# Editing a minibinder against a GreA/GreB-domain protein

The target is a Flavobacteriia protein annotated as containing a transcription elongation factor GreA/GreB C-terminal domain.

Target sequence: MSIKNQIINHYQVLLQDKIDVYQDLIASLTEDAQNDAKSSAGDKHETTLSKLHIEQEKIALKLNEALTQKQVVTKIDLDQQTDRVVLGSLVKTNNLIVLIATALPKITIDNQSFFSISPQSPLGEQLLGQEIGHTFQMNQVHYEILEIL

The site is helical. Target V21, Y22, L25, L29 and I59 form a hydrophobic patch, bordered by acidic D17, D20, D24, D32 and E55 and basic K18, K58 and K62.

Starting binder: QSIPQDLAEMADLMMEILERLGGDQVAALEANVDEEEDSEEARRVRRVLRAVFKAYRRRMRRRRAQ

The predicted pose of the binder on its target:
């Protein structure tokens, strides 16, 4: 299994775990709202429902974000080879190795660190469309593109 | 490193913690959570842990089935 495939699989597992957890939390809050309606009336009941709706809305936003991120990762073509950095590229530089996809936590595989960033991020904008050998500086750190996978 | 107030942030933190633990440590953690007091905060933590452990166990079953 290629390193790119391992990175993408790790992120798909991470995102699926988030999706499962957020869906379970929303279901649990819906159950609490139903139980609270049976046991409470008046002002206390209305305040409790408002707090539950606020929490559900926050979780739904995170769920939608995770679902969107999973779609981005799922569409990455593992066998794509390009001359230039595009969405889905795994870019190796002298400083770090980064997947151009969506902002996700750093991962470590066999003592190597990998990052995932959006093409709209500052580093993504510097990398997108560039070829092997391209150099740039960001925050006083020098970068050179060594490999595009 | 404060305890998160919203459920989604608490879930994110707990999922991150479980990723750092081995299977024996996860089992020990799950066993020790069962004796929580019945307060609003304890119920919120228990809700999050229940969801997080369920996702963790589902992932482990998929690994073993391969």
């Amino acid at each position: 299994m290629s390193i790119k495939n391992q990175i993408i699989n790790h992120y798909q597992v991470l995102l699926q775990d988030k999706i499962d957890v957020y869906q379970d939390l929303i279901a649990s809050l819906t159950e609490d709202a139903q139980n609270d309606a049976k046991s409470s009336a008046g002002d206390k009941h209305e305040t409790t429902l408002s707090k539950l709706h606020i929490e559900q809305e926050k979780i739904a936003l995170k769920l939608n974000e995770a679902l969107t991120q999973k779609q981005v990762v799922t569409k990455i073509d593992l066998d794509q080879q390009t001359d230039r950095v595009v969405l889905g590229s795994l870019v190796k530089t002298n400083n770090l190795i980064v997947l151009i996809a969506t902002a996700l936590p750093k991962i470590t595989i066999d003592n190597q660190s990998f990052f995932s960033i959006s093409p709209q991020s500052p580093l993504g904008e510097q990398l997108l469309g560039q070829e092997i050998g391209h150099t740039f500086q960001m925050n006083q750190v020098h970068y050179e593109i060594l490999e595009i996978l | 490193q404060s305890i998160p107030q919203d459920l989604a942030e608490m879930a994110d933190l707990m999922m991150e913690i479980l990723e750092r633990l081995g299977g024996d440590q996860v089992a020990a953690l799950e066993a020790n959570v069962d004796e929580e007091e019945d307060s609003e905060e304890a119920r919120r933590v228990r809700r999050v842990l229940r969801a997080v452990f369920k996702a963790y166990r589902r992932r482990m079953r998929r690994r073993r089935a391969q």

This 66-residue minibinder meets the site mainly through helices 1 and 3. Every structure and outcome here is predicted; none is measured. Each step edits the reference, the best design so far.

## Step 1: R62→M

Problem: What does R62→M do in helix 3?

Solution: Computed binding holds level, and the reference stays. The arginine only grazes target D17, so little seems lost when methionine makes no lasting contact.

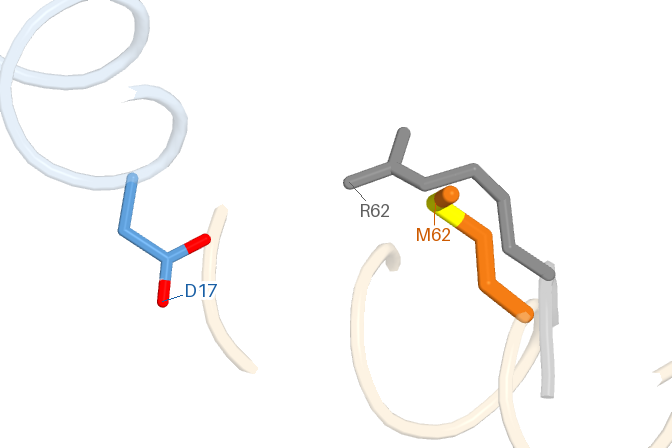
R62→M beside target D17, with the old side chain gray, the new one orange and the target's residues blue. Only one of the repeated predictions is pictured each time, with dashes for its possible hydrogen bonds; the description keeps to bonds found in a majority of the models.

## Step 2: E9→D/R20→P/R58→K

Problem: How does E9→D/R20→P/R58→K fare?

Solution: It outperforms the start in silico and becomes the reference. In helix 1, the shorter D9 turns a glancing contact with target K62 into a salt bridge. Loop position 20 stays off the interface. In helix 3, binder K58 still lies against target D20 but lacks arginine's salt bridge. The backbone of binder L7 also gains a hydrogen bond to target E55. Helix 1 may be better seated, though no single edit can take credit.

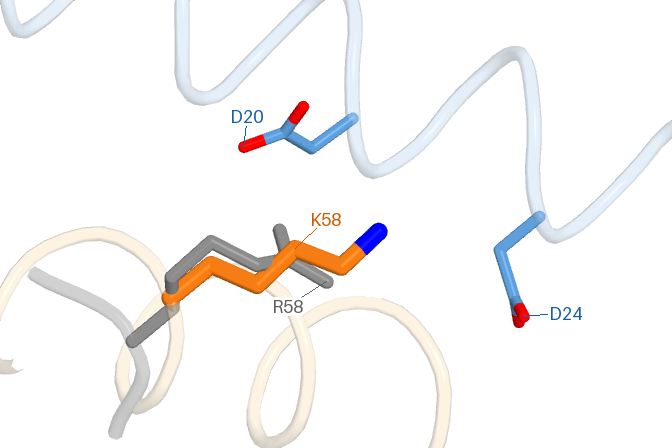
Binder R58→K near target D20 and D24.

## Step 3: M14→F/G22→T/R63→Q

Problem: What comes of M14→F/G22→T/R63→Q?

Solution: The trio is expected to enhance affinity and is carried forward. These positions, in helix 1, a loop and helix 3 respectively, make no persistent contact with the target before or after, so contacts do not explain the gain.

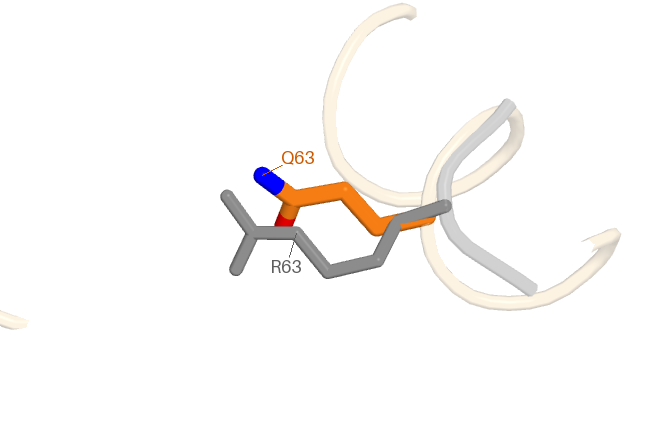
R63→Q, with no target residue close enough to draw.

## Step 4: D6→I/R44→H/R47→V

Problem: What happens with D6→I/R44→H/R47→V?

Solution: Computed binding goes down sharply, and the edits are dropped. Loop residue D6 loses its salt bridge to target K58, while R44 and R47 in helix 3 lose theirs to target E55 and D32. Valine also cannot reproduce arginine's hydrogen bonds to target S28 and only skims target L25. These combined losses probably account for the fall.

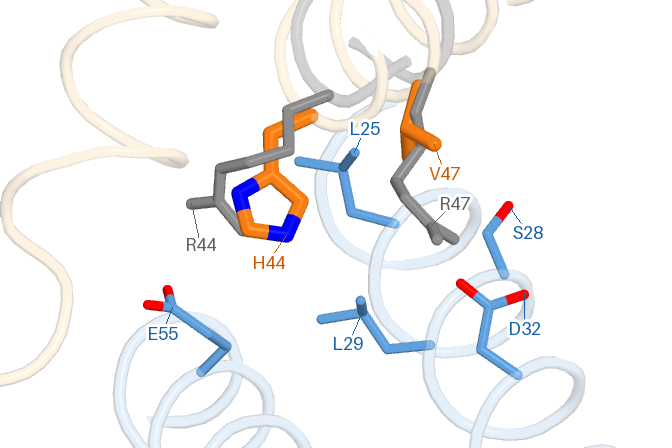
R47→V and R44→H with target L25, S28, L29, D32 and E55.

## Step 5: D12→E/E19→D/A51→S

Problem: Where does D12→E/E19→D/A51→S land?

Solution: It scores about even with the reference, which stands. In helix 1, E12 keeps the hydrogen bond to target Y22 but loses the salt bridge to target K62, and D19 puts a like charge near target D17. In helix 3, serine's hydroxyl adds a hydrogen bond to target D24. Gains and losses may cancel.

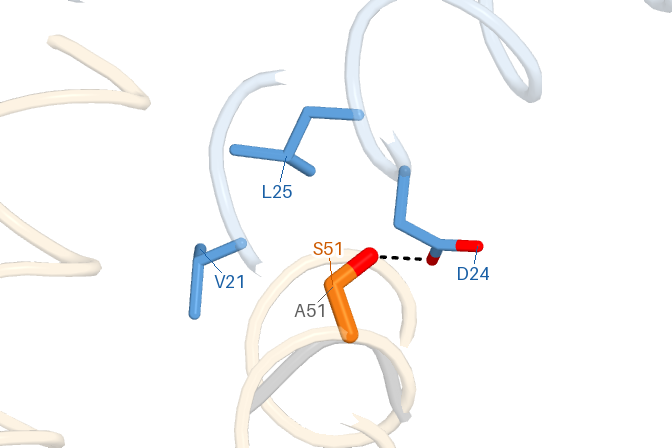
A51→S next to target V21, D24 and L25.

## Step 6: E19→L

Problem: What is the effect of E19→L?

Solution: The variant is expected to be a stronger binder and becomes the reference. Glutamate only brushes target H10, whereas leucine rests against target D17, and binder A55 now meets target D20. Leucine plausibly helps by adding packing while removing a negative charge beside an acidic surface.

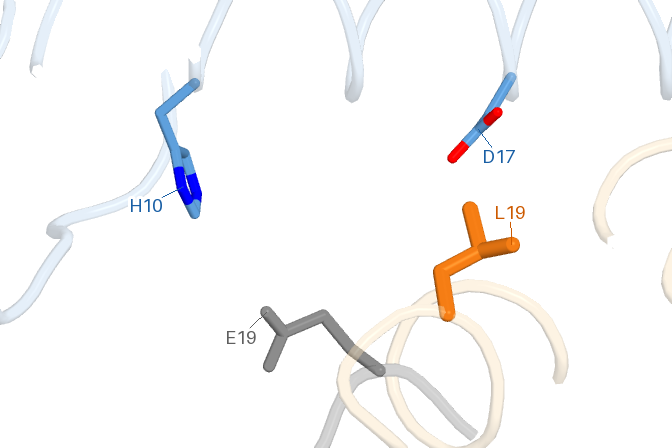
E19→L with target H10 and D17.

## Step 7: K58→R

Problem: How does the binder respond to the reversal K58→R?

Solution: Predicted binding is essentially unchanged, so lysine stays. Either side chain now only grazes target D20, which suggests that this choice matters little in the current design.

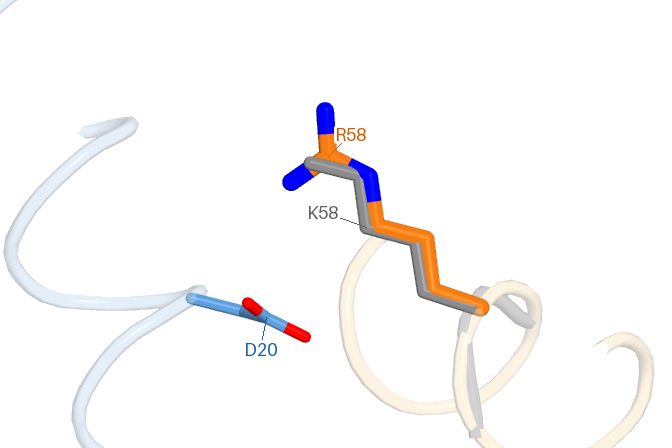
Binder K58→R beside target D20.

## Step 8: L19→I

Problem: What does L19→I do?

Solution: It underperforms in silico, and leucine is kept. Isoleucine makes only light contact with target L14 and D17, in place of leucine's packing against the latter. Since the two are similarly hydrophobic, shape is the likely cause: isoleucine branches closer to the backbone and is less at home in a helix.

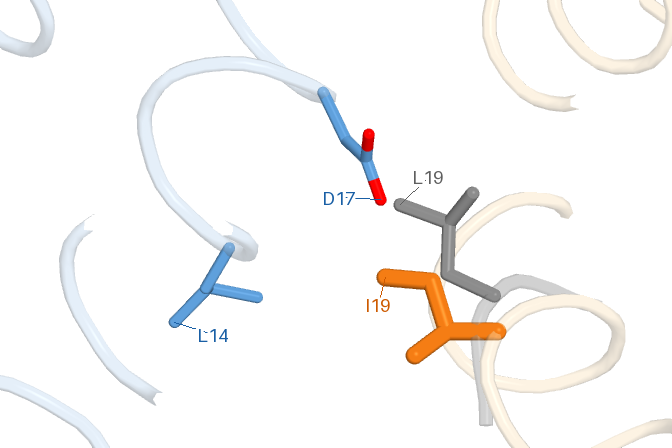
L19→I near target L14 and D17.

## Step 9: L19→A/R44→F/V48→L

Problem: How does L19→A/R44→F/V48→L compare?

Solution: It scores far below the reference and is set aside. The small A19 no longer reaches target D17, and uncharged F44 loses the salt bridge to target E55. In helix 3, the larger L48 packs more fully against target L25 than valine does, apparently without making up for those losses.

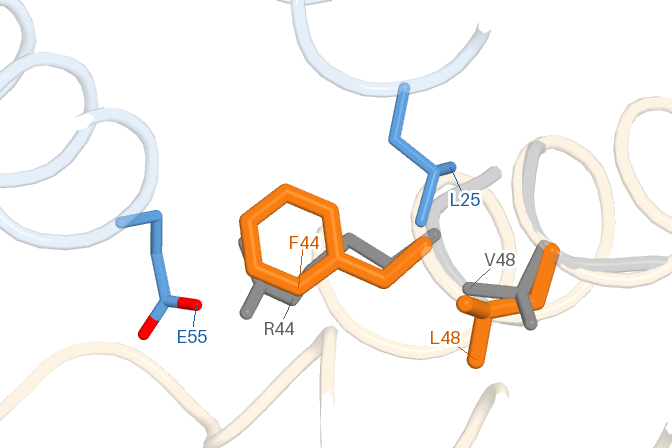
V48→L and R44→F with target L25 and E55.

## Step 10: D9→L/D12→P/V52→I

Problem: What follows from D9→L/D12→P/V52→I?

Solution: These edits are expected to reduce affinity greatly and are not kept. Binder D9, which in this reference pairs with target K58, trades that salt bridge for packing on target K58 and I59. Binder P12 contacts target K18, V21 and Y22 but forfeits aspartate's polar bonds to target Y22 and K62. Lacking a backbone NH, proline may also distort helix 1. In helix 3, I52 loses valine's contact with target V21.

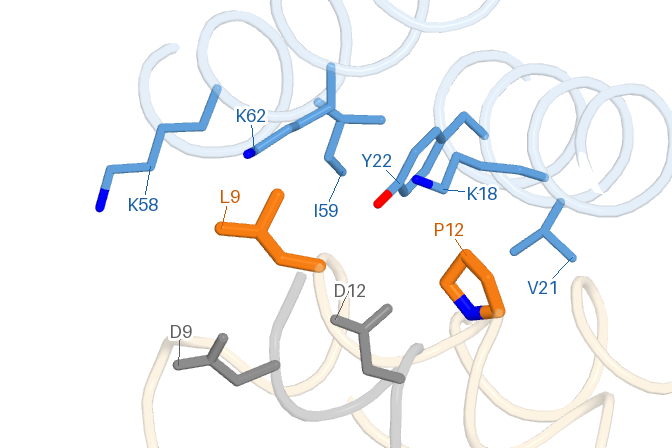
D12→P and D9→L with target K18, V21, Y22, K58, I59 and K62, the old binder laid onto the new pose.

## Step 11: A8→P/D9→F/A11→E

Problem: What does A8→P/D9→F/A11→E do in helix 1?

Solution: Computed binding falls steeply, leaving the reference in place. The binder shifts on the target. Its P8 loses alanine's contacts with target K58 and K62, while F9 gives up a salt bridge to lie against target E55 and I59. Binder E11 finds no partner where alanine skims target V21 and L25. Proline in the helix and a charge facing hydrophobic residues are both plausible causes.

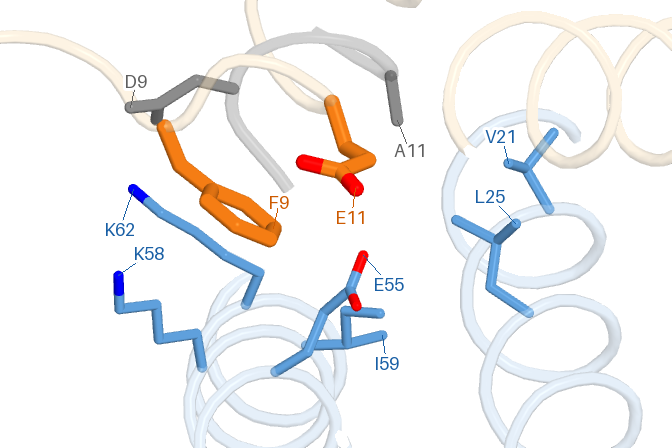
D9→F and A11→E with target V21, L25, E55, K58, I59 and K62.

## Step 12: A8→K/L19→D/R44→M

Problem: How does A8→K/L19→D/R44→M turn out?

Solution: It is expected to be a much weaker binder and is discarded. Binder K8 brings a positive charge against target K62, which loses its salt bridge with binder D12. Meanwhile, binder D19 gives up the packing on target D17, and M44 cannot form arginine's salt bridge with target E55. Each edit arguably worsens the charge match.

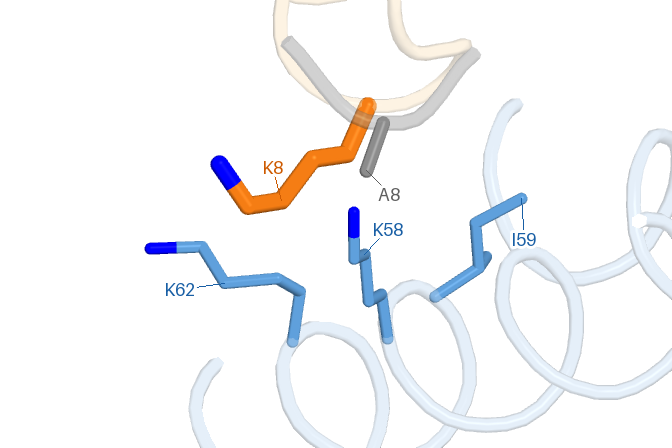
A8→K near target K58, I59 and K62.

## Step 13: A51→L/V52→K/R62→Y

Problem: What does A51→L/V52→K/R62→Y do in helix 3?

Solution: It underperforms heavily in silico, so the reference holds. The variant cannot be placed reliably, leaving its contacts unknown. In the reference, A51 sits against target D24 and L25, V52 meets target V21, and R62 has come to touch target Q16 and pair with target D20. Extra bulk and a charge may not fit this close-packed face.

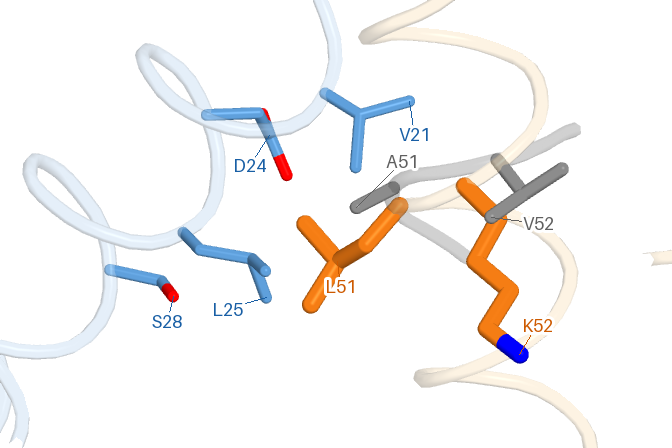
A51→L and V52→K with target V21, D24, L25 and S28, the variant laid onto the earlier design's pose.

## Step 14: A8→V/D9→N/R59→M

Problem: Where does A8→V/D9→N/R59→M rank?

Solution: It scores far below the reference and goes no further. Binder V8 reaches target Y22 and I59, but neutral N9 loses the salt bridge to target K58. In helix 3, M59 preserves arginine's packing on target V13 without its salt bridge to target D17. The missing charge pairs may outweigh the new packing.

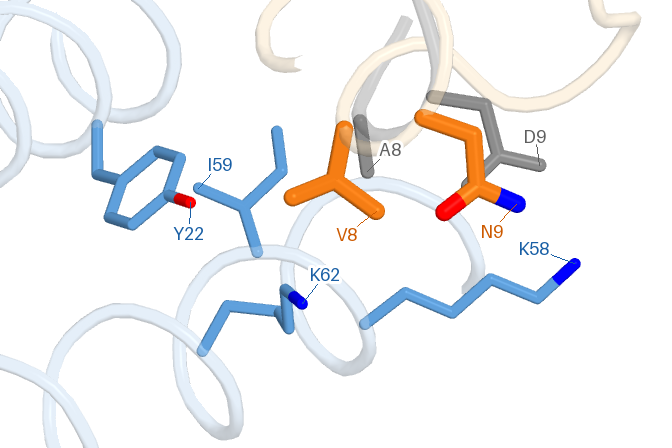
A8→V and D9→N with target Y22, K58, I59 and K62.

## Step 15: R47→F

Problem: What happens with R47→F?

Solution: Computed binding hardly moves, and arginine stays. Phenylalanine gives up the hydrogen bonds to target S28 and the salt bridge to target D32, yet lies across target L25, S28 and L29. Broad packing may compensate here, something the small valine in step 4 does not offer.

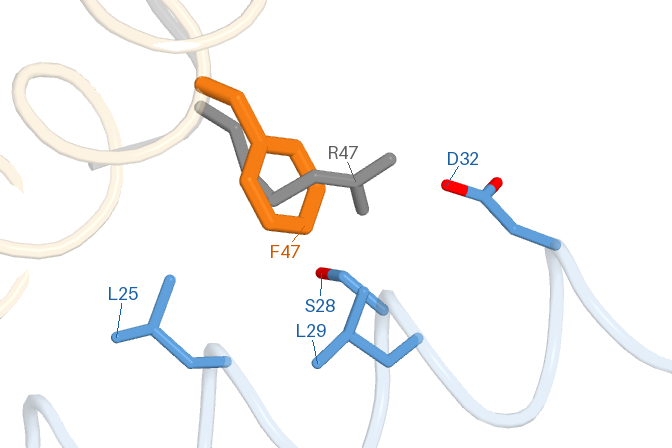
R47→F with target L25, S28, L29 and D32.

## Step 16: A8→E

Problem: How does A8→E fare?

Solution: It roughly ties the reference in silico and is not adopted. Like alanine, glutamate nestles against target K58 and K62. Despite the complementary charge, it forms no salt bridge, which may explain the tie.

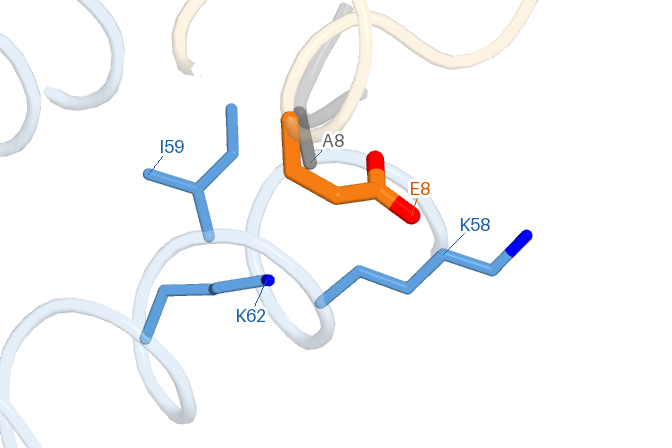
A8→E near target K58, I59 and K62.

## What this target wants from a binder

The best design comes from step 6 and carries E9→D/M14→F/E19→L/R20→P/G22→T/R58→K/R63→Q. It scores far above the start, with a confidently predicted interface.

Final sequence: QSIPQDLADMADLFMEILLPLTGDQVAALEANVDEEEDSEEARRVRRVLRAVFKAYRKRMRRQRAQ

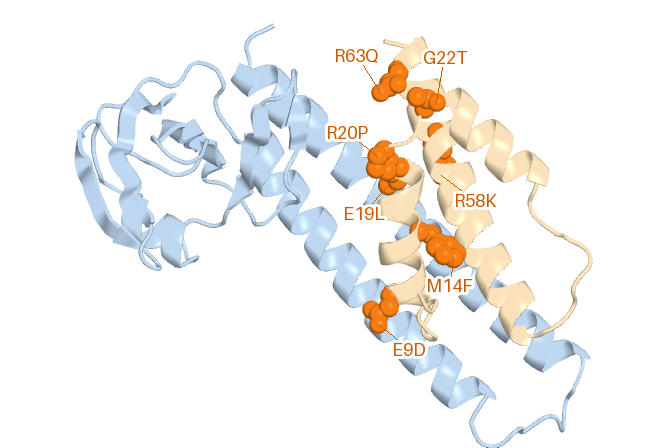
The final complex, target pale blue and binder pale orange, with side chains that differ from the start as orange spheres.

The predictions favor a hydrophobic center ringed by matching charges. Binder L7, M15, A51 and V52 cover the patch around target V21, Y22, L25 and L29. Acidic binder D6, D9 and D12 pair with target K58 and K62, while basic binder R44, R47, K54, R59 and R62 pair with target E55, D32, D24, D17 and D20, respectively.

Single edits give the clearest advice. Binder position 19 favors leucine over glutamate or isoleucine, position 47 accepts a large side chain, either arginine or phenylalanine, and position 8 tolerates alanine or glutamate.

Grouped edits give less certain warnings. The predictions disfavor variants that put proline at binder position 8 or 12, strip the charge from binder D9, R44 or R59, or combine extra bulk at 51 with lysine at 52.